The binder covers a largely helical surface of a Rap1a immunity protein domain-containing protein from Methylobacteriaceae, where aromatic side chains lie among charged ones and loops border the helices.

Target sequence: MMKPTAALLFLGLAVPAQAQVTKIVGIGASPCSRFNQDIGEAPAKERDYLAWAQGFMSGALIRAPEGVDGGLDLTPSSMPLNAQADFLRSFCTKRPDLDFMDAVHALYRHLRTLQTL

The binder is a nanobody, which starts as: EVQLVESGGGLVQPGGSLRLSCAASRFTIDNYDMYWVRQAPGKGLEWVSEILFFGDTTKYPDSVKGRFTISRDNAKNTLYLQMNSLRPEDTAVYYCAANSPRRIYASADNFDYRGQGTLVTVSS

Co-folded model of the target and the binder:
């Protein structure tokens, strides 16, 4: 009992995975150069950027893998909100070529370094 | 492509010192968080030191704190690890590594770039 079998050549498609473009939204998606311009022209806008930064870091903490950043304090007394604002301004002054989100990542890591056992 | 090339490894007696270097090419280290990690024979990767790209904040695990010092020379695009008071348990292949500042969570086995390593052997 013989079945004729058509051998389908499956192309071993090494199709690269389609890169997902993750779009960050809101005022914190701005370049540092725009942040610098915004706060230079209208200092009150800094509050919107800080609110965005706090939301971003809170989201990161909520989504942290198990055992990672447990108990990390995003508002330590050693670095109150004004000091955090100074950090973000210093970052974007020194690196206007980067994004405000990059300043927020750097701030999150800096806050981690302040945490002790 | 991007290359990280470690050097300065070798054989040293307990209590000795070594200075490791990591020369970077095709990217600037001042845009990255930089790391030293090591792999002892038969073990996984272990984080040894870090230096953050902004503010040059450094951090060390207790096993090397006070004995090892990470530093960078951005003008030479080179990362360093000064290792003092070496012990036999420091025997490992040492890798220099880099992560984008956008990588929020650190892991010893998940770097954007890692070099080929340099062997440090501490024995009498």
């Amino acid at each position: 009992m013989m079945k004729p079998t058509a051998a389908l050549l499956f192309l071993g498609l090494a199709v690269p995975a389609q890169a997902q473009v993750t779009k960050i939204v809101g005022i914190g998606a701005s370049p540092c150069s725009r942040f610098n311009q915004d706060i230079g022209e209208a200092p009150a806008k800094e509050r919107d950027y800080l609110a965005w930064a706090q939301g971003f870091m809170s989201g990161a903490l909520i989504r942290a893998p198990e055992g990672v950043d447990g108990g990390l304090d995003l508002t330590p007394s050693s670095m109150p909100l004004n000091a955090q604002a100074d950090f973000l301004r210093s970052f974007c002054t020194k690196r206007p070529d980067l994004d405000f989100m990059d300043a927020v990542h750097a701030l999150y890591r800096h806050l981690r370094t302040l945490q002790t056992l | 492509e991007v290359q990280l090339v470690e050097s300065g490894g070798g054989l040293v007696q307990p209590g000795g010192s070594l200075r490791l270097s990591c020369a970077a090419s095709r990217f600037t280290i001042d845009n990255y968080d930089m790391y030293w990690v090591r792999q002892a024979p038969g073990k996984g990767l272990e984080w040894v030191s870090e230096i953050l790209f902004f503010g040059d904040t450094t951090k060390y695990p207790d096993s090397v704190k006070g004995r090892f010092t990470i530093s960078r020379d951005n003008a030479k695009n080179t990362l360093y690890l000064q290792m003092n008071s070496l012990r036999p348990e420091d025997t490992a292949v040492y890798y220099c590594a880099a992560n984008s500042p956008r990588r929020i969570y650190a892991s010893a086995d998940n770097f954007d770039y890692r070099g080929q390593g340099t062997l440090v052997t501490v024995s009498s």

Residues are numbered sequentially along each chain, not by an antibody scheme. All structures and outcomes here are computed predictions, not laboratory measurements. Each round mutates the incumbent, the best design so far, and is compared with it.

## Round 1: position 104

I104L ranks about level with the starting design and is not kept. Either side chain at this CDR3 position rests on target His105 and Tyr108, with a backbone hydrogen bond to Arg112. Leucine trades contact with target Phe56 for Arg109, suggesting that the site accepts either aliphatic shape.

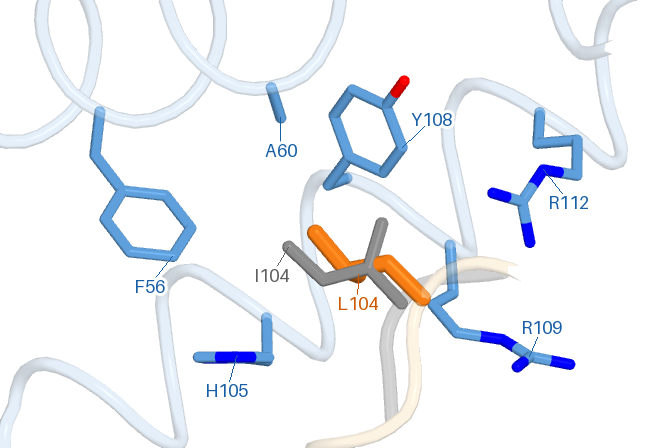
I104L, with the old side chain gray, the new one orange, and target residues including Phe56, His105 and Tyr108 blue. Only one of the repeated predictions is pictured each time, with dashes for its possible hydrogen bonds; the text counts only contacts that most of the models share.

## Round 2: positions 31, 104 and 105

N31Y+I104L+Y105F also leaves the ranking essentially unchanged, so the incumbent stays. In CDR1, Tyr31 leans on target Leu98 where asparagine hydrogen-bonds to Arg95. Binder Phe105 loses tyrosine's contacts with target Ala60, including a hydrogen bond, but keeps Ala64, Pro65 and Val68.

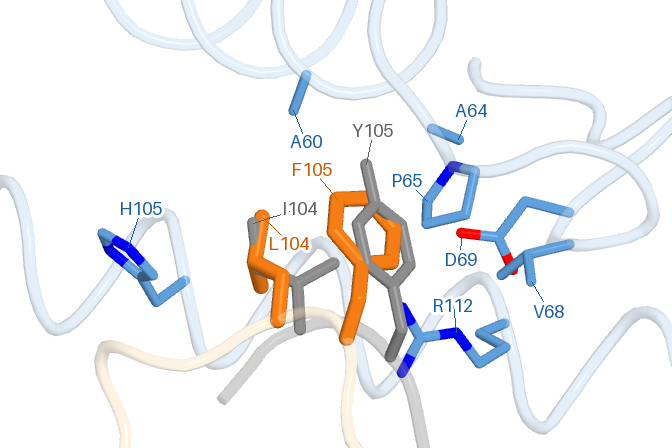
Y105F and I104L beside target Ala60, Pro65, Val68 and His105.

## Round 3: positions 31, 53 and 104

N31D+F53W+I104L ranks better and becomes the incumbent. Asp31 turns the hydrogen bond with target Arg95 into a salt bridge, while Trp53 in CDR2 sets a larger ring on the same target residues, Phe91 and Leu98. Leu104 adds a backbone hydrogen bond to target Arg109. Since I104L alone is neutral, the charge pair or the larger ring probably contributes, though neither is isolated.

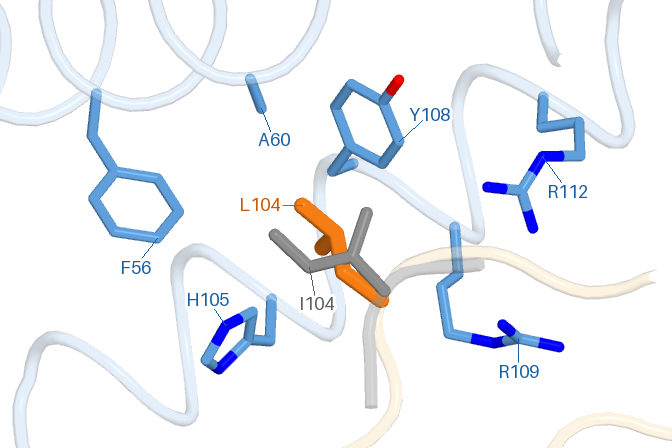
I104L among target His105, Tyr108, Arg109 and Arg112.

## Round 4: positions 53, 103 and 104

W53E+R103Q+L104D is far inferior by the score, and the complex cannot be modelled reliably. In the incumbent, Trp53 and Leu104 cover target rings, and Arg103 makes a backbone hydrogen bond to target Arg109. Carboxylates are costly to strip of water, so placing them on both ring patches is a plausible cause.

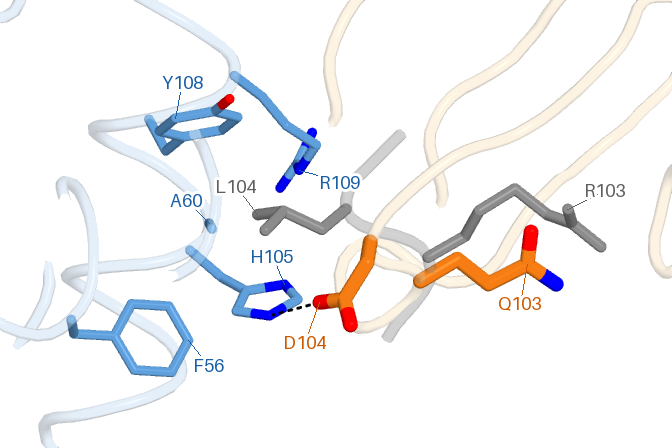
L104D and R103Q near target His105, Tyr108 and Arg109.

## Round 5: position 100

S100G ranks better and is carried forward. The incumbent's serine has no stable target contact, and glycine only grazes Arg109, but neighbouring binder Pro101 regains a backbone hydrogen bond to that arginine. Glycine's backbone freedom may help CDR3 settle against the helix.

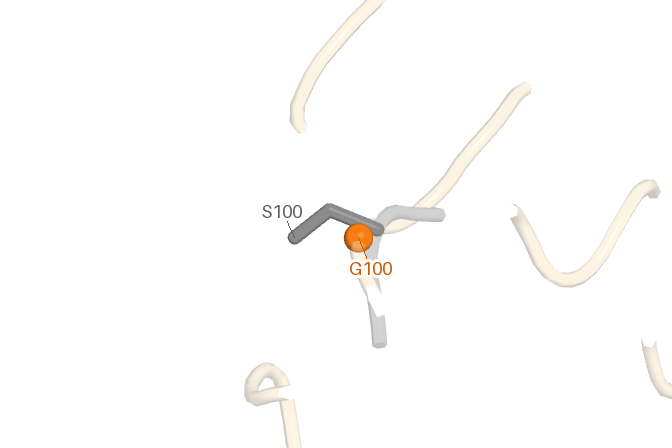
S100G, with no target residue near enough to be drawn.

## Round 6: positions 55, 56 and 99

G55S+D56G+N99R is superior by the score and takes over as incumbent. Ser55 adds a hydrogen bond to target His110, while position 56 makes no lasting contact before or after. Unlike the asparagine it replaces, binder Arg99 lies against target Arg109, despite their shared positive charge. Binder Glu50 also gains a hydrogen bond to target Thr113, and Leu52 reaches His110. A closer CDR2 fit may explain the gain, but no single mutation can be credited.

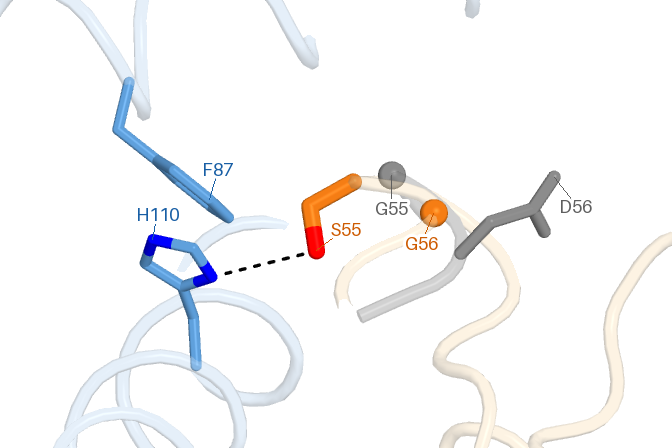
G55S and D56G with target Phe87 and His110.

## Round 7: positions 54, 55 and 59

With F54H+S55N+K59S, the design ranks far worse and has no trustworthy predicted placement. The incumbent's Phe54 nestles among target Phe87, Ser90, Phe91 and Lys94, which may suit polar histidine poorly. Ser55's bond to target His110 and Lys59's contacts with Thr113 and Gln115 are also at stake.

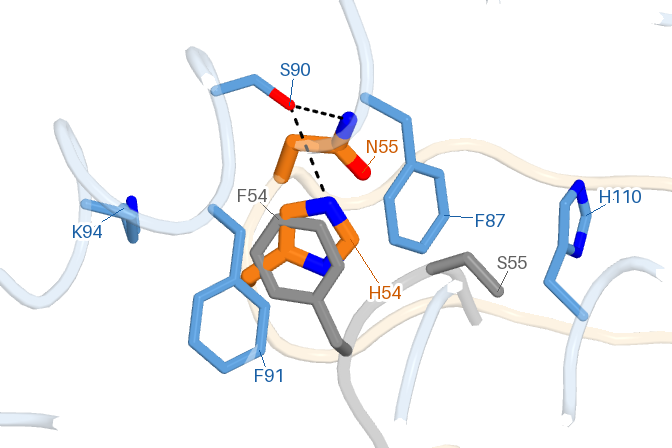
F54H and S55N beside target Phe87, Phe91 and His110.

## Round 8: positions 54, 102 and 103

F54Y+R102Y+R103K ranks far worse. Binder Arg102 forms salt bridges with target Asp99 and Asp102, whereas tyrosine merely brushes His105 and Arg109. Tyr54 hydrogen-bonds to the target Phe91 backbone but loses Ser90 and Lys94, and Lys103 preserves the backbone bond to Arg109. The missing charge pairs are a likely contributor.

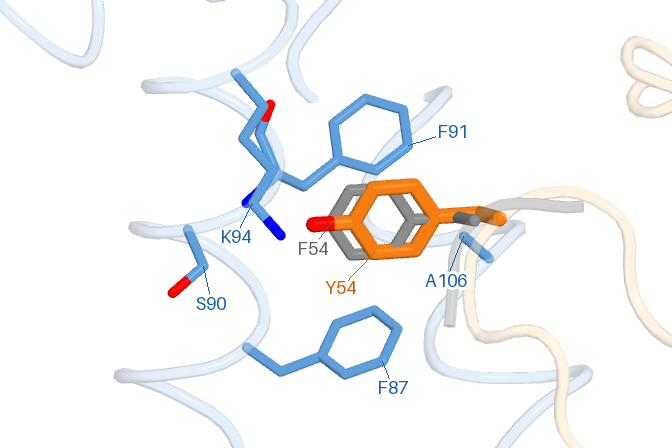
F54Y among target Phe87, Ser90, Phe91 and Lys94.

## Round 9: positions 52, 54 and 105

L52I+F54G+Y105G proves far inferior by the score, with no dependable model of the complex. The glycines delete the rings covering target Phe87 and Phe91 on one patch and Ala60, Ala64, Pro65 and Val68 on another. That loss probably matters, although reshaping binder Leu52 against target His110 and Thr113 could contribute.

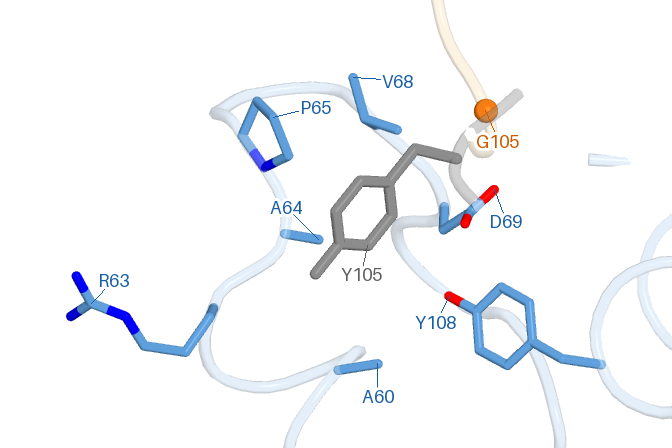
Y105G laid onto the earlier design's pose, near target Ala60, Ala64, Pro65 and Val68.

## Round 10: positions 55, 100 and 106

S55T+G100Q+A106M ranks far worse, and how it would sit on the target is uncertain. Each mutation enlarges a small binder residue, lying by target His110, Arg109 and Arg112 respectively, so crowding is a reasonable guess.

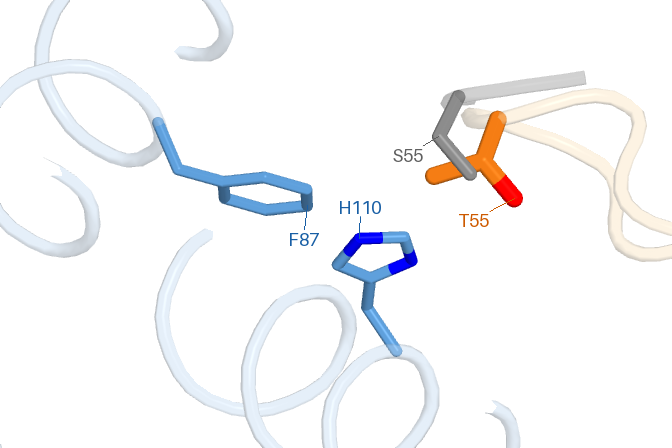
S55T with target Phe87 and His110.

## Round 11: position 102

R102N ranks worse than the incumbent. Short, neutral asparagine gives up the salt bridges to target Asp99 and Asp102 and the contact with Met101, only skimming His105 and Arg109. Tyrosine behaves similarly in round 8, which suggests that this acidic patch favors a long, positive side chain.

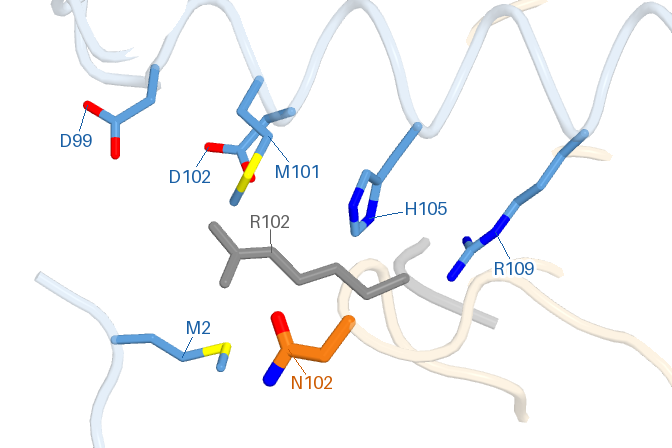
R102N near target Asp99, Met101 and Asp102.

## Round 12: position 53

By the score, W53Y is inferior. Tyrosine still meets target Phe91 but no longer Leu98, and binder Arg102 loses touch with target Met101. Tryptophan's broader, more hydrophobic face probably covers this patch better.

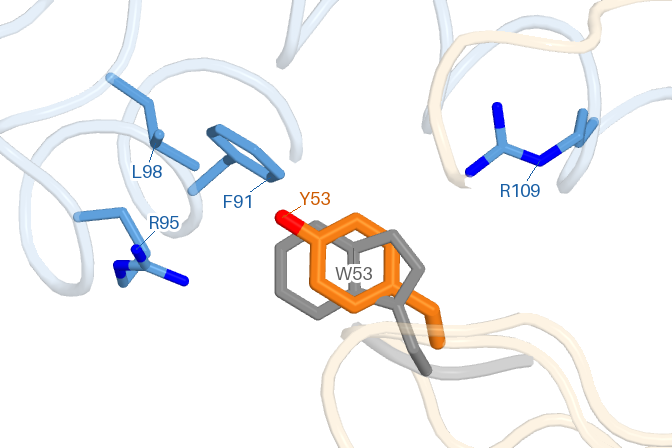
W53Y beside target Phe91, Arg95 and Leu98.

## Round 13: positions 31, 56 and 57

D31N+G56D+T57S ranks worse. Asn31 reduces the salt bridge with target Arg95 to a glancing contact. Ser57 keeps the hydrogen bond to target His110 but, lacking threonine's methyl group, loses Thr113. Position 56 still has no regular partner, so the other two losses are the more visible candidates.

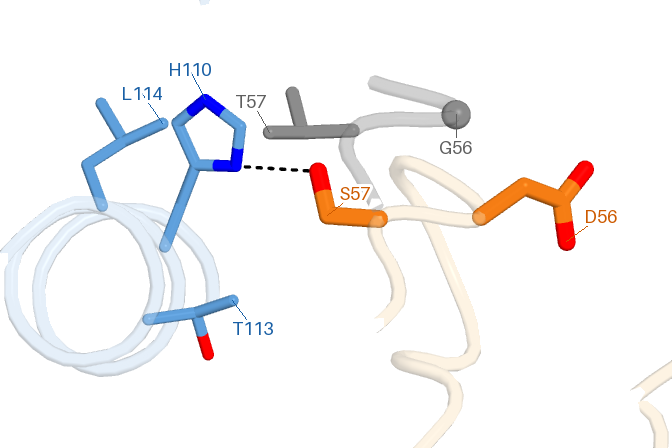
T57S and G56D near target His110, Thr113 and Leu114.

## Round 14: positions 53, 54 and 99

The combination W53Y+F54H+R99Y ranks far worse. Tyr53 again misses target Leu98, His54 loses Lys94, and Tyr99 scarcely reaches Arg109. The drop exceeds that of W53Y alone, implying a further cost from one or both companion mutations.

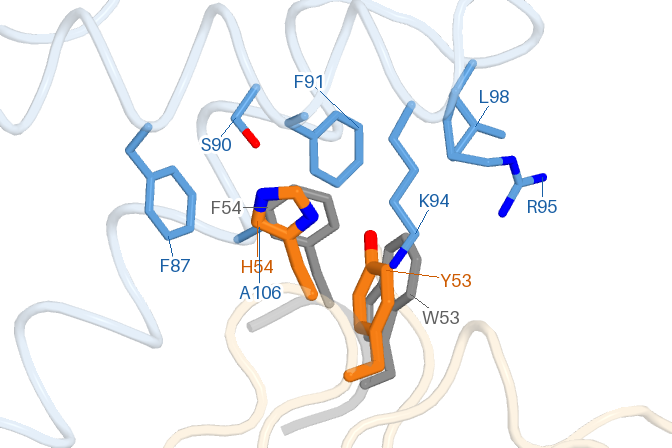
F54H and W53Y among target Phe87, Phe91, Lys94 and Leu98.

## Round 15: positions 55, 104 and 106

S55G+L104I+A106P is far inferior by the score. Gly55 forfeits the hydrogen bond to target His110, yet Ile104 adds contact with target Phe56 and Ala60, and Pro106 with Val68. The contacts do not readily explain so large a fall, though proline may constrain CDR3 unfavorably.

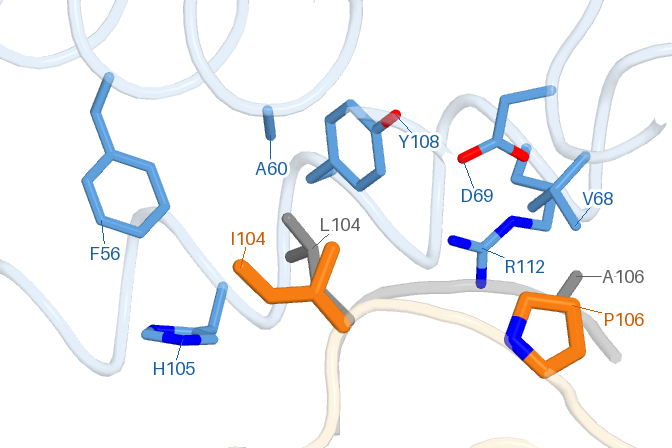
L104I and A106P with target Phe56, Val68, Tyr108 and Arg112.

## Round 16: positions 31, 57 and 59

D31W+T57H+K59L ranks far worse and yields no credible bound arrangement. It removes the acid paired with target Arg95 and replaces the residues that hydrogen-bond to His110 and the Gln115 backbone. Bulky or nonpolar substitutes may fit these polar partners badly.

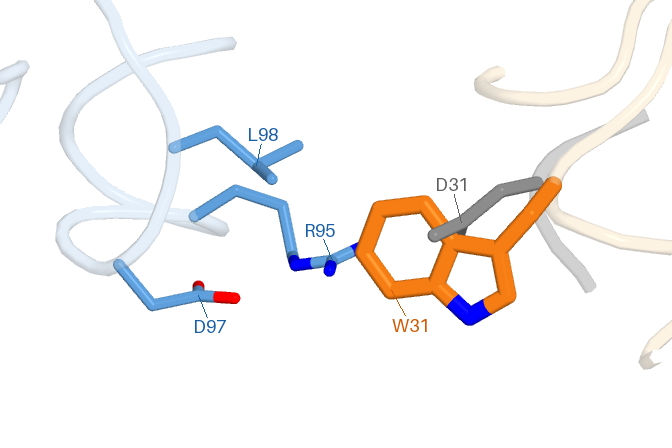
D31W laid onto the earlier design's pose, beside target Arg95, Asp97 and Leu98.

## Round 17: position 105

Y105F roughly ties with the incumbent and is not adopted. Phenylalanine loses the hydrogen bond to the target Ala60 backbone, but retains tyrosine's packing and adds Tyr108, so the hydroxyl appears dispensable. Binder Trp53 also loses target Leu98, a hint that this contact alone does not explain round 12.

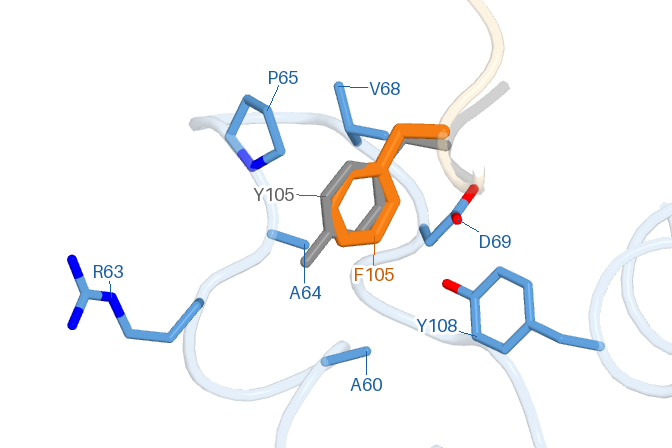
Y105F among target Ala60, Ala64, Pro65, Val68 and Tyr108.

## The resulting design

The best design is that of round 6, carrying N31D+F53W+G55S+D56G+N99R+S100G+I104L. It ranks far better than the start, and its interface is predicted with confidence.

Final sequence: EVQLVESGGGLVQPGGSLRLSCAASRFTIDDYDMYWVRQAPGKGLEWVSEILWFSGTTKYPDSVKGRFTISRDNAKNTLYLQMNSLRPEDTAVYYCAARGPRRLYASADNFDYRGQGTLVTVSS

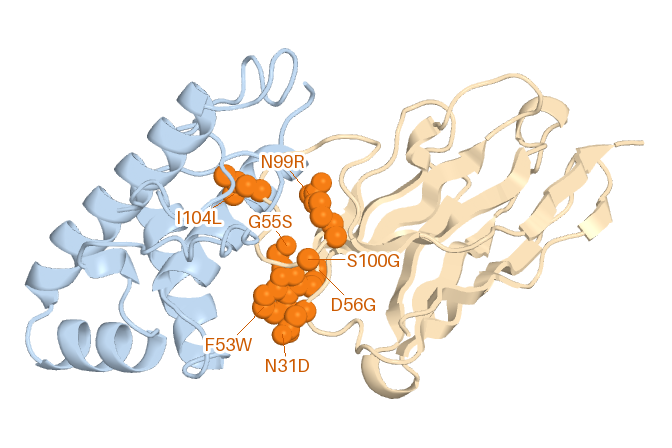
The whole final complex, with the target pale blue, the binder pale orange, and side chains that differ from the start as orange spheres.

The predictions favor a binder with hydrophobic rings in CDR2: Trp53 over target Phe91 and Leu98, and Phe54 against Phe87 and Phe91. In CDR3 they accept leucine or isoleucine at 104 and tyrosine or phenylalanine at 105, and prefer glycine to serine at 100. They also favor matched charges, with binder Arg102 facing target Asp99 and Asp102, and binder Asp31 facing Arg95, along with small hydroxyl side chains at 55 and 57 beside target His110. Single mutations support the choices at 53, 100, 102, 104 and 105, while the rest are inferred from combinations.

The changes to avoid, as far as these predictions go, are shrinking the CDR2 rings or making them polar, placing acids on hydrophobic patches, and removing the charge pairs. More tentatively, the small residues at binder positions 55, 100 and 106 are best left small, with no proline at 106.